# Designing a two-helix grip on an Alistipes helix-turn-helix protein

The residue that gives this site its character is a phenylalanine near the target's C-terminal end, with greasy side chains on one side of it and polar ones on the other. The target is a helix-turn-helix domain-containing protein from Alistipes, and the sequence here may be only one domain of it. Proteins with this fold commonly bind DNA.

Target sequence: MVKKARYYSNQEFVISIGQRIKELRKEHNHSQEYLIEKVRLSINCYETGTKVPTLMSIYKICEFYKISISEFFAPINYQH

Starting binder, a 78-residue minibinder: MNIIKEIMREMIKAFAAVKSSETAEFLYYVFRNLVLEEYEALDDATREERRRELRNFIRQLKRIAKSKGYDIDFEDEE

Here is the predicted structure of the unmutated complex.
Amino acid sequence: MVKKARYYSNQEFVISIGQRIKELRKEHNHSQEYLIEKVRLSINCYETGTKVPTLMSIYKICEFYKISISEFFAPINYQH
Amino acid sequence: MNIIKEIMREMIKAFAAVKSSETAEFLYYVFRNLVLEEYEALDDATREERRRELRNFIRQLKRIAKSKGYDIDFEDEE
């Protein structure tokens, strides 16, 4: 009975972005509190999915970790 | 220099590297929504001035998907 759901859900988008931020933070052995202090963004809310980061927020995180926007989104590719 | 324009170029590069229709559809929505949110925060005069940039960005994503044979549901074509 359930029809094919519309593919996009803010939930899936939000979770994927938050997971990527968590991966970067863990790779550098950073706590949430440390990253929050350095970039002054709501990292805890991004990782739990309670707040959606803006494009500029994502850019600032990429700048801090010295990766490109392209590198940020590459692991979100469903090939993995 | 318009930093959003630089970010859009990086998004195009990431999108061009996508290897499946499912991922392409997901990233199309992600990129479109992120860019739209930035443009909606602008005042009316600035937003009108930059409409061409947004339009060109969306067209480039669609063009890449078409060239790869992906069948993406582009909501803004209703």

That phenylalanine is Phe73. Around it on the target lie Leu55, Met56, Tyr59 and Ile69, which are largely hydrophobic, while Ser70, Asn77 and Glu12 offer polar partners. The starting binder met this surface with two helices. Helix 1 placed Ile3, Ile4, Ile7 and Met11 on the greasy side. Helix 2 placed Phe26 against target Phe13 and Tyr78, Phe31 on Phe73, and Leu34 on Leu55.

Everything below, structures and binding effects alike, was computed; nobody made or tested any of these proteins. Each candidate added its substitutions to the working design, and replaced it only if predicted binding improved.

## 1. E10L and L34M

This candidate changed Glu10 on helix 1 and Leu34 on helix 2. In this binder, E10L with L34M sharply reduced predicted binding. Glu10 had rested on the target's Ile69, and Leu34 on Leu55 and Ile58. The modelled complex was too uncertain to show what the new side chains touched. Both replacements are hydrophobic, so the old contacts alone don't explain so large a loss.

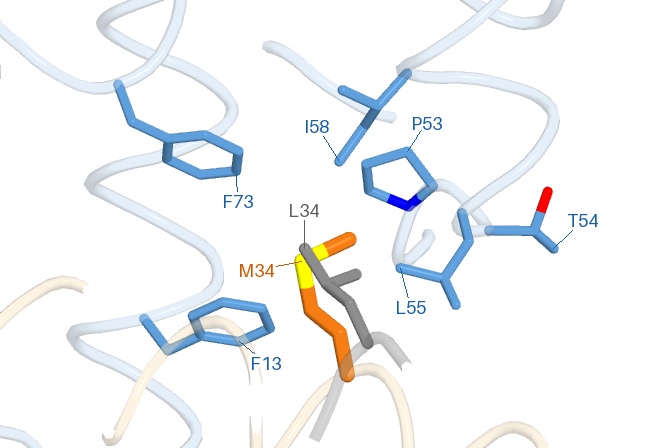
Close-up of L34M, with the old side chain in gray, the new one in orange, and target residues including Leu55, Ile58 and Phe73 in blue. In every panel, a dashed line is a polar contact in that particular model; some don't hold up in repeat predictions, and the text doesn't count them.

## 2. N33P and L34Y

Two neighbors in the middle of helix 2 changed here. Predicted binding of this binder to the target, given N33P and L34Y, dropped sharply. Asn33 had no steady contact with the target, while Leu34 packed against Leu55 and Ile58. No reliable placement came out of the modelling, so the new contacts are unknown. A likely factor is proline, which disrupts helices when placed mid-helix, though the pair can't be separated.

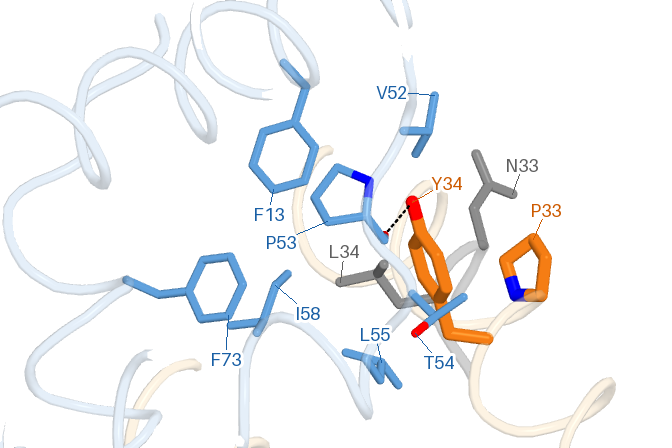
Close-up of L34Y and N33P, with target residues Phe13, Leu55, Ile58 and Phe73 among those drawn.

## 3. T23N and E37K

Both positions are on helix 2, with residue 23 near its start. Taken together, T23N and E37K appeared to favor binding in the prediction, and both were carried forward. Asn23 kept Thr23's hydrogen bonds to the Asn77 side chain and the Tyr78 backbone, but no longer packed on Tyr78. Glu37 had touched nothing steadily; Lys37 lay against Val52. Elsewhere, Glu10 gained a hydrogen bond to Ser70 and Met11 reached Phe73. The lysine's long chain may have supplied the extra contact at Val52, but the credit can't be divided.

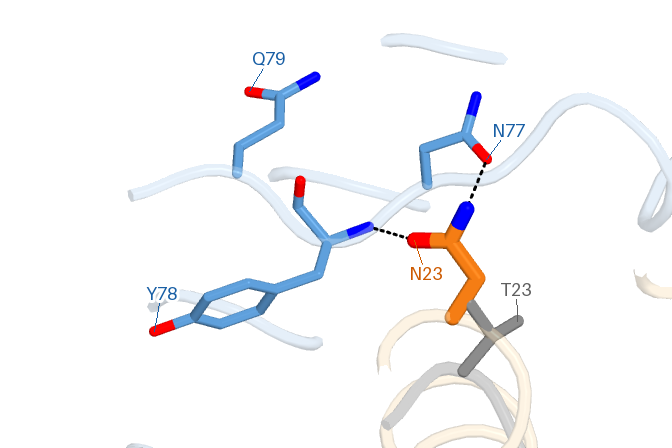
Close-up of T23N beside target residues Asn77, Tyr78 and Gln79.

## 4. I3L and F26K

This candidate paired a substitution near the start of helix 1 with one on helix 2. For predicted binding to the target, I3L plus F26K was harmful. Leu3 kept Met56 and added Tyr59. Phe26 had covered Tyr8, Glu12, Ser16, Ile76, Asn77 and Tyr78, whereas Lys26 kept only a salt bridge with Glu12. The probable reason is that one charge pairing didn't make up for a broad aromatic contact.

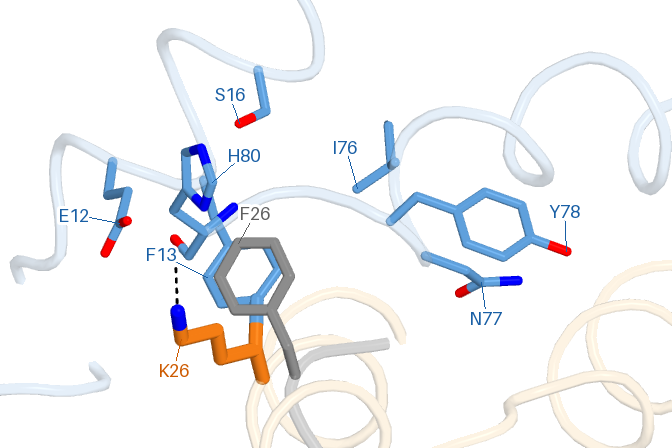
Close-up of F26K, with target residues Glu12, Phe13, Ser16, Asn77 and Tyr78 among those drawn.

## 5. I3L, L27K and V30M

I3L returned, now with two helix 2 substitutions. In this binder, the trio was predicted to boost binding, and all three joined the working design. Leu3 again touched both Met56 and Tyr59. Leu27 had packed on Phe73 and Ile76; Lys27 kept Ile76 and formed hydrogen bonds to the backbone of Phe73, Ala74 and Ile76. Met30 held Val30's contacts with Phe13 and Ile17 and added Phe73. Longer side chains at 27 and 30 plausibly helped, but no candidate tested the three separately.

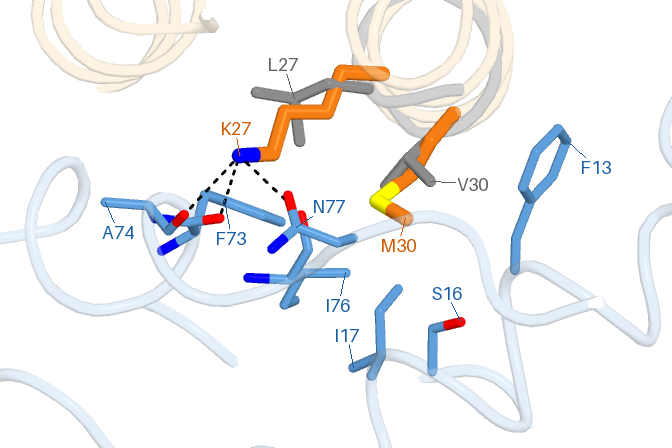
Close-up of V30M and L27K, with target residues Phe13, Ile17, Phe73, Ala74 and Ile76 among those drawn.

## 6. E22D, F26L and E38D

All three substitutions were on helix 2. Predicted binding of this binder to the target, given E22D, F26L and E38D, dropped. Asp22 still met Tyr78 but lost Glu22's hydrogen bond to His80. Leu26 kept Asn77 and Tyr78 while giving up Tyr8, Glu12, Phe13 and Ser16. Asp38 packed on Leu55 without the former hydrogen bond to its backbone. Each new side chain is smaller than the old one, which may be why reach was lost at all three positions.

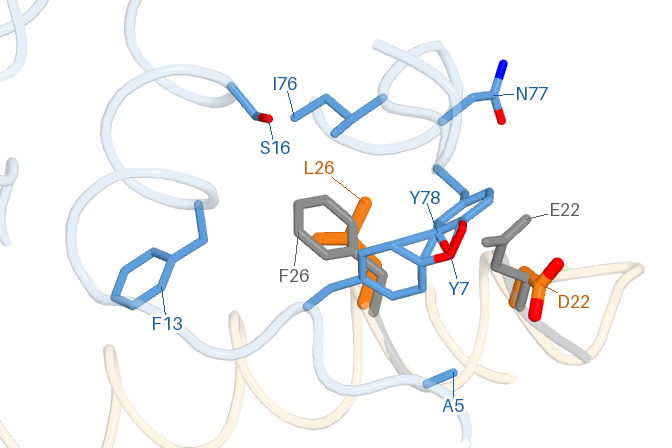
Close-up of F26L and E22D, with target residues Phe13, Ser16, Asn77 and Tyr78 among those drawn.

## 7. I7K and E38D

Residue 7 sits mid-helix 1, against the greasy side of the site. Taken together, I7K and E38D appeared strongly unfavorable to binding in the prediction. Ile7 had packed on Leu55, Tyr59 and Ile69; Lys7 kept the first two and lost Ile69. Asp38 held on to both of Glu38's contacts with Leu55. The likelier problem is therefore a charged lysine among mostly hydrophobic neighbors.

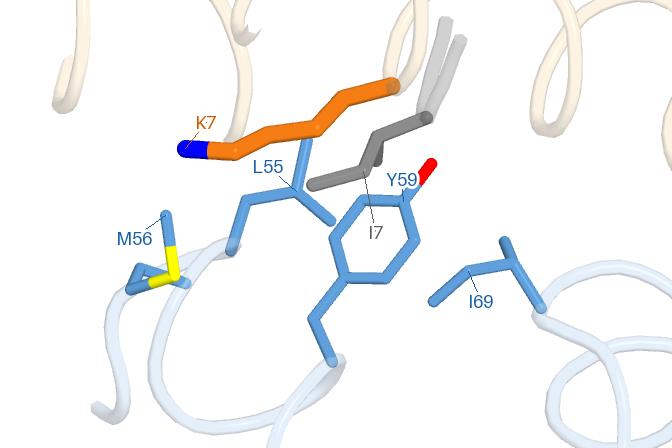
Close-up of I7K among target residues Leu55, Met56, Tyr59 and Ile69.

## 8. L3Y, N23H and L34Q

This candidate touched both helices. For predicted binding to the target, L3Y, N23H and L34Q together were harmful. Tyr3 exchanged Tyr59 for Leu55 while keeping Met56. His23 kept Asn77 but lost the hydrogen bond to the Tyr78 backbone. Gln34 kept only Ile17, where Leu34 had also covered Leu55 and Phe73. A polar side chain in that hydrophobic spot is one plausible cause, alongside the loss at 23.

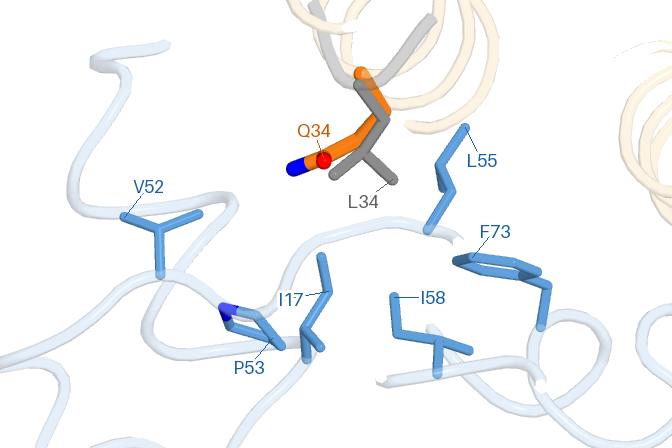
Close-up of L34Q, with target residues Ile17, Leu55, Ile58 and Phe73 among those drawn.

## 9. F26M, M30I and D73Y

Two helix 2 substitutions came with one in the binder's C-terminal loop, at its own residue 73. In this binder, the combination was predicted to reduce binding. Met26 kept Tyr8, Asn77 and Tyr78 and gained Ile76, but lost Glu12, Phe13 and Ser16. Ile30 lost Ile17. Tyr73 of the binder found new contacts with Lys4 and Ala5, where Asp73 had only grazed Arg6. Those loop contacts evidently didn't offset the rest, and losing the aromatic ring at 26 may have mattered.

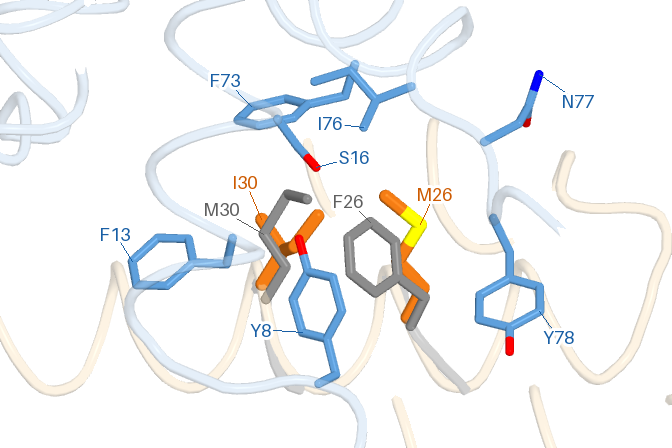
Close-up of F26M and M30I, with target residues Phe13, Ser16, Phe73, Ile76 and Tyr78 among those drawn.

## 10. A14D, N33I and D73M

Residue 14 lies toward the end of helix 1, facing Ser70. Predicted binding of this binder to the target, given A14D, N33I and D73M, stayed about level, so the working design was kept. Asp14 held Ser70, reached Phe73, and made a hydrogen bond to the Ala74 backbone. Ile33 packed on Phe13 just as Asn33 had. The binder's Met73 touched Ala5. Meanwhile Lys27 lost its own hydrogen bond to the Ala74 backbone, so gains and losses may have roughly cancelled.

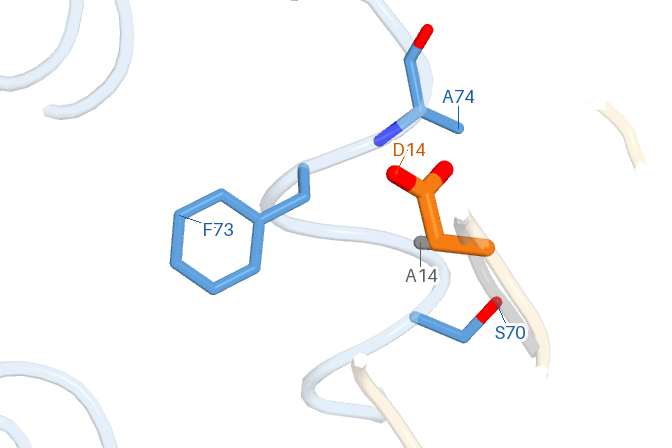
Close-up of A14D beside target residues Ser70, Phe73 and Ala74.

## 11. F31T and N33Y

Both positions are in the middle of helix 2. Taken together, F31T and N33Y appeared strongly unfavorable to binding in the prediction. Phe31 had packed on the target's Phe73, and Asn33 on Phe13. The model couldn't settle on a trustworthy arrangement, leaving the new contacts unknown. Threonine is much smaller than phenylalanine and has no ring, so a weakened hold on Phe73 is a reasonable suspicion.

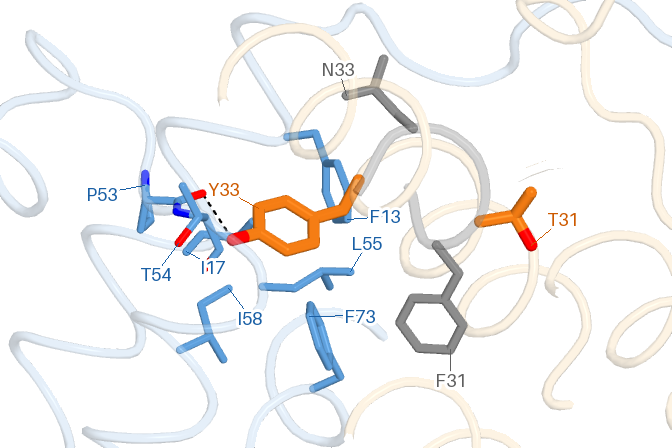
Close-up of N33Y and F31T, with target residues Phe13, Ile17, Leu55 and Phe73 among those drawn.

## 12. E10Q, A14V and E75D

Two helix 1 substitutions were joined by one in the C-terminal loop. For predicted binding to the target, E10Q, A14V and E75D together were beneficial, and all three were carried forward. Gln10 stayed on Ile69 and bonded to the Ser70 side chain, where Glu10 had bonded to its backbone. Val14 kept Ser70 and added Phe73. Asp75 only brushed Arg6. Lys27 also gained a hydrogen bond to Asn77. Valine's extra hydrophobic bulk against Phe73 is a sensible partial explanation, but the trio was never split.

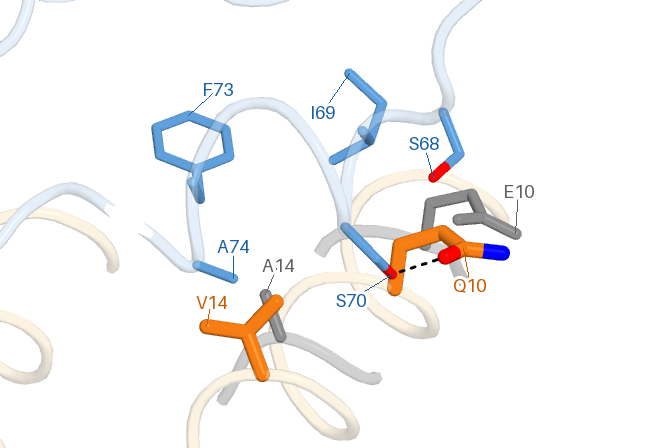
Close-up of E10Q and A14V, with target residues Ile69, Ser70 and Phe73 among those drawn.

## 13. I7E, F26M and E38R

This candidate altered one helix 1 position and two on helix 2. In this binder, the combination was predicted to reduce binding sharply. The whole binder shifted on the target. Glu7 met Leu55 and Tyr59 but not Ile69, Met26 kept only Glu12 of Phe26's five contacts, and Arg38 merely grazed Met56 after Glu38's hydrogen bond to the Leu55 backbone was lost. Leu3 and Ile4 also came away from Met56. Placing a charge at 7 probably contributed, but the shift blurs individual blame.

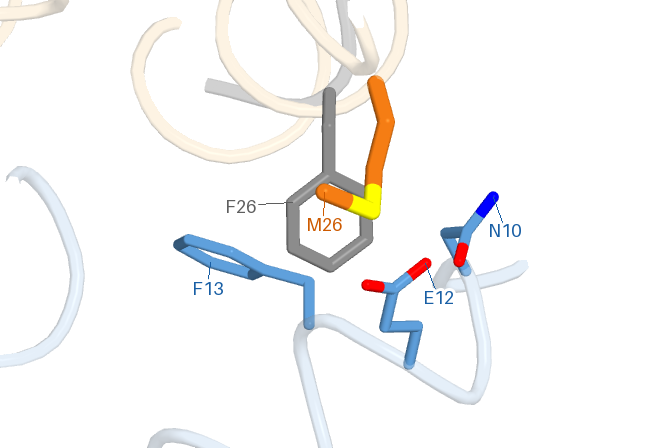
Close-up of F26M, with the old binder laid onto the new pose and target residues Asn10, Glu12 and Phe13 drawn.

## 14. I4L and F26W

One substitution was near the start of helix 1, the other on helix 2. Predicted binding of this binder to the target, given I4L and F26W, dropped. Leu4 stayed on Met56. Trp26 kept Phe13, Ser16, Asn77 and Tyr78, gained Tyr8 and Ile76, and lost Glu12. Away from the changes, Met30 left Ile76 and Asn33 left Phe13. The contacts at the changed positions don't clearly account for the loss; tryptophan's larger size may have disturbed its neighbors.

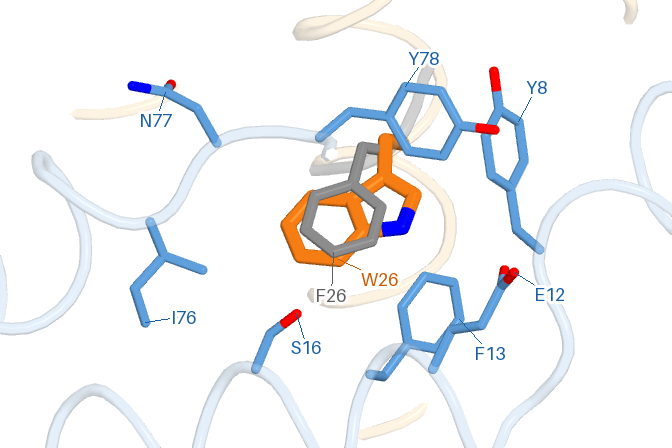
Close-up of F26W, with target residues Tyr8, Phe13, Ser16, Ile76 and Tyr78 among those drawn.

## 15. Q10W, M11R and F26M

Two adjacent helix 1 residues changed along with Phe26. Taken together, these substitutions appeared strongly unfavorable to binding in the prediction. Gln10 had held Ile69 and Ser70, Met11 had packed on Leu55 and Phe73, and Phe26 had spanned Glu12 to Tyr78. The new complex wasn't modelled with enough confidence to read its contacts. A charged arginine replacing Met11 between two hydrophobic residues is a plausible contributor.

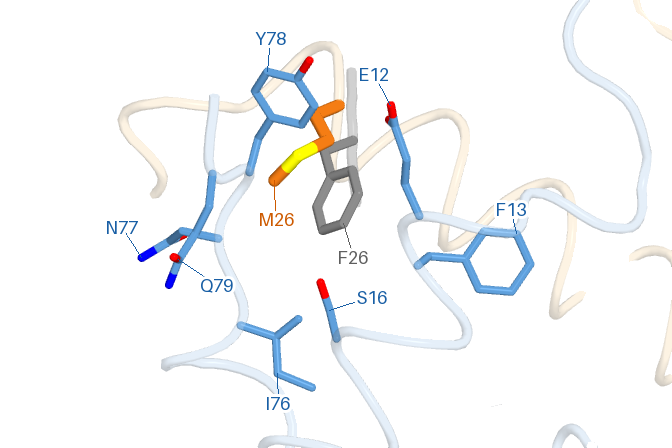
Close-up of F26M, with the variant laid onto the earlier design's pose and target residues Glu12, Phe13, Ser16 and Tyr78 among those drawn.

## 16. E22R and E78Q

Residue 22 opens helix 2's contact with the target, and residue 78 is the binder's last. For predicted binding to the target, E22R with E78Q was inconsequential, and the working design stayed as it was. Arg22 packed on Tyr78 of the target just as Glu22 had, and the binder's residue 78 had no steady contact before or after. With contacts unchanged, the level result is unsurprising, even though the charge at 22 was reversed.

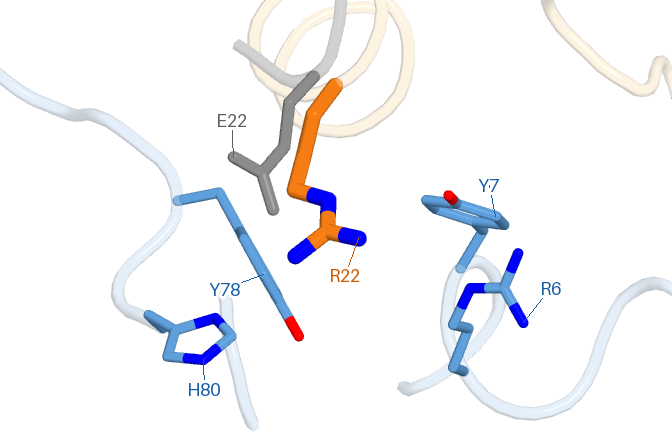
Close-up of E22R beside target residues Arg6, Tyr7, Tyr78 and His80.

## 17. F26V and F31L

Both helix 2 phenylalanines were replaced. In this binder, F26V with F31L was predicted to reduce binding sharply. Val26 kept Tyr78 but lost Glu12, Phe13, Ser16 and Asn77. Leu31 still packed on Phe73. Gln10's hydrogen bond to Ser70 also disappeared. Valine is probably too small to span the surface that Phe26 covered, though a share for Leu31 can't be excluded.

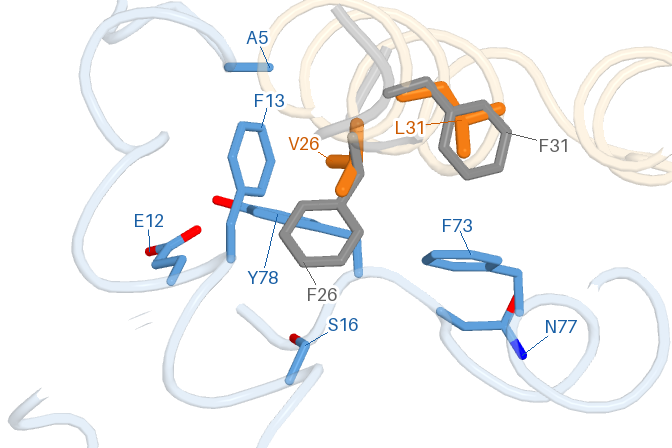
Close-up of F26V and F31L, with target residues Glu12, Phe13, Ser16, Phe73 and Tyr78 among those drawn.

## 18. K27Y, R32N and E38R

The last candidate changed three helix 2 positions. Predicted binding of this binder to the target, given K27Y, R32N and E38R, dropped sharply. Lys27 had hydrogen bonds to Asn77 and the Ile76 backbone, and Glu38 had one to the Leu55 backbone; Arg32 had no steady contact. The modelled pose was too unsure to reveal replacements. Losing the polar roles of Lys27 and Glu38 may explain the drop, but the three can't be told apart.

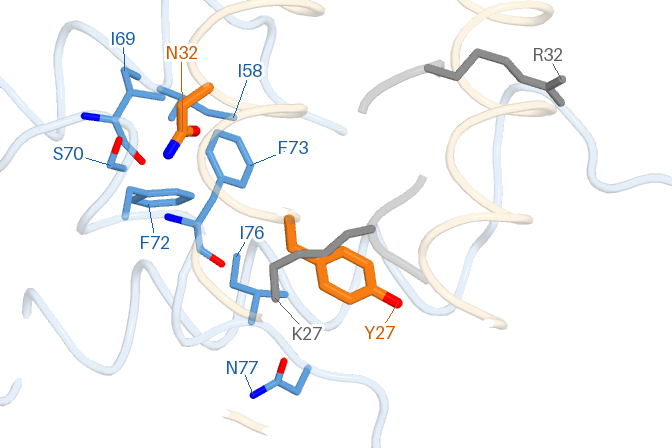
Close-up of K27Y and R32N, with the variant laid onto the earlier design's pose and target residues Phe73, Ile76 and Asn77 among those drawn.

## The design that came out ahead

The best design overall was the one from the twelfth candidate, carrying I3L, E10Q, A14V, T23N, L27K, V30M, E37K and E75D. Its predicted binding was far better than the starting binder's, and its modelled interface was confident.

Final sequence: MNLIKEIMRQMIKVFAAVKSSENAEFKYYMFRNLVLKEYEALDDATREERRRELRNFIRQLKRIAKSKGYDIDFDDEE

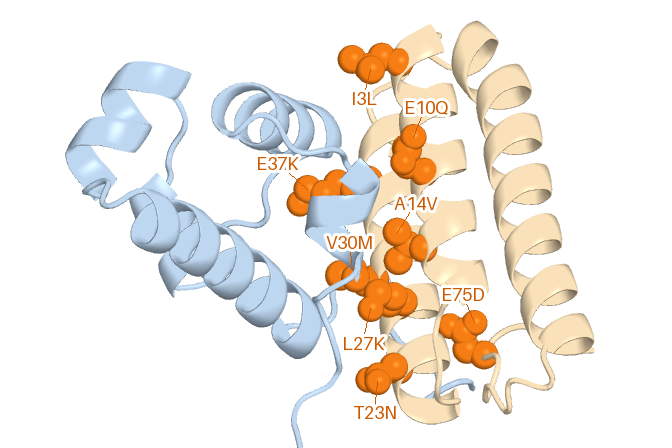
The whole final complex, with the target in pale blue, the binder in pale orange, and the side chains that differ from the start as orange spheres.

## What this target wants from a binder

The predictions favor a hydrophobic helix 1 face against Leu55, Met56, Tyr59 and Ile69. Leucine at 3 and isoleucine at 4 and 7 served there, and both candidates with a charge at 7 fell sharply. Further along, glutamine at 10 and valine at 14 suited Ser70 and Phe73, although aspartate at 14 came in a candidate that broke even.

On helix 2, phenylalanine at 26 is the most consistent lesson. Lysine, leucine, methionine, tryptophan and valine all appeared in losing candidates, always with other substitutions. Leucine at 34 likewise outlasted methionine, tyrosine and glutamine, and phenylalanine at 31 is worth keeping against Phe73. Methionine at 30 fits between Phe13, Ile17, Phe73 and Ile76.

Polar groups belong at the edges: asparagine at 23 and lysine at 27 for Asn77 and nearby backbone, and glutamate at 38 for the Leu55 backbone. Aspartate and arginine at 38 appeared only in losing candidates, though their own share is uncertain. Lysine at 37 can rest on Val52, while position 22 seems tolerant of a reversed charge.

The things to avoid are charges in the greasy center, a shrunken side chain at 26, and proline within helix 2.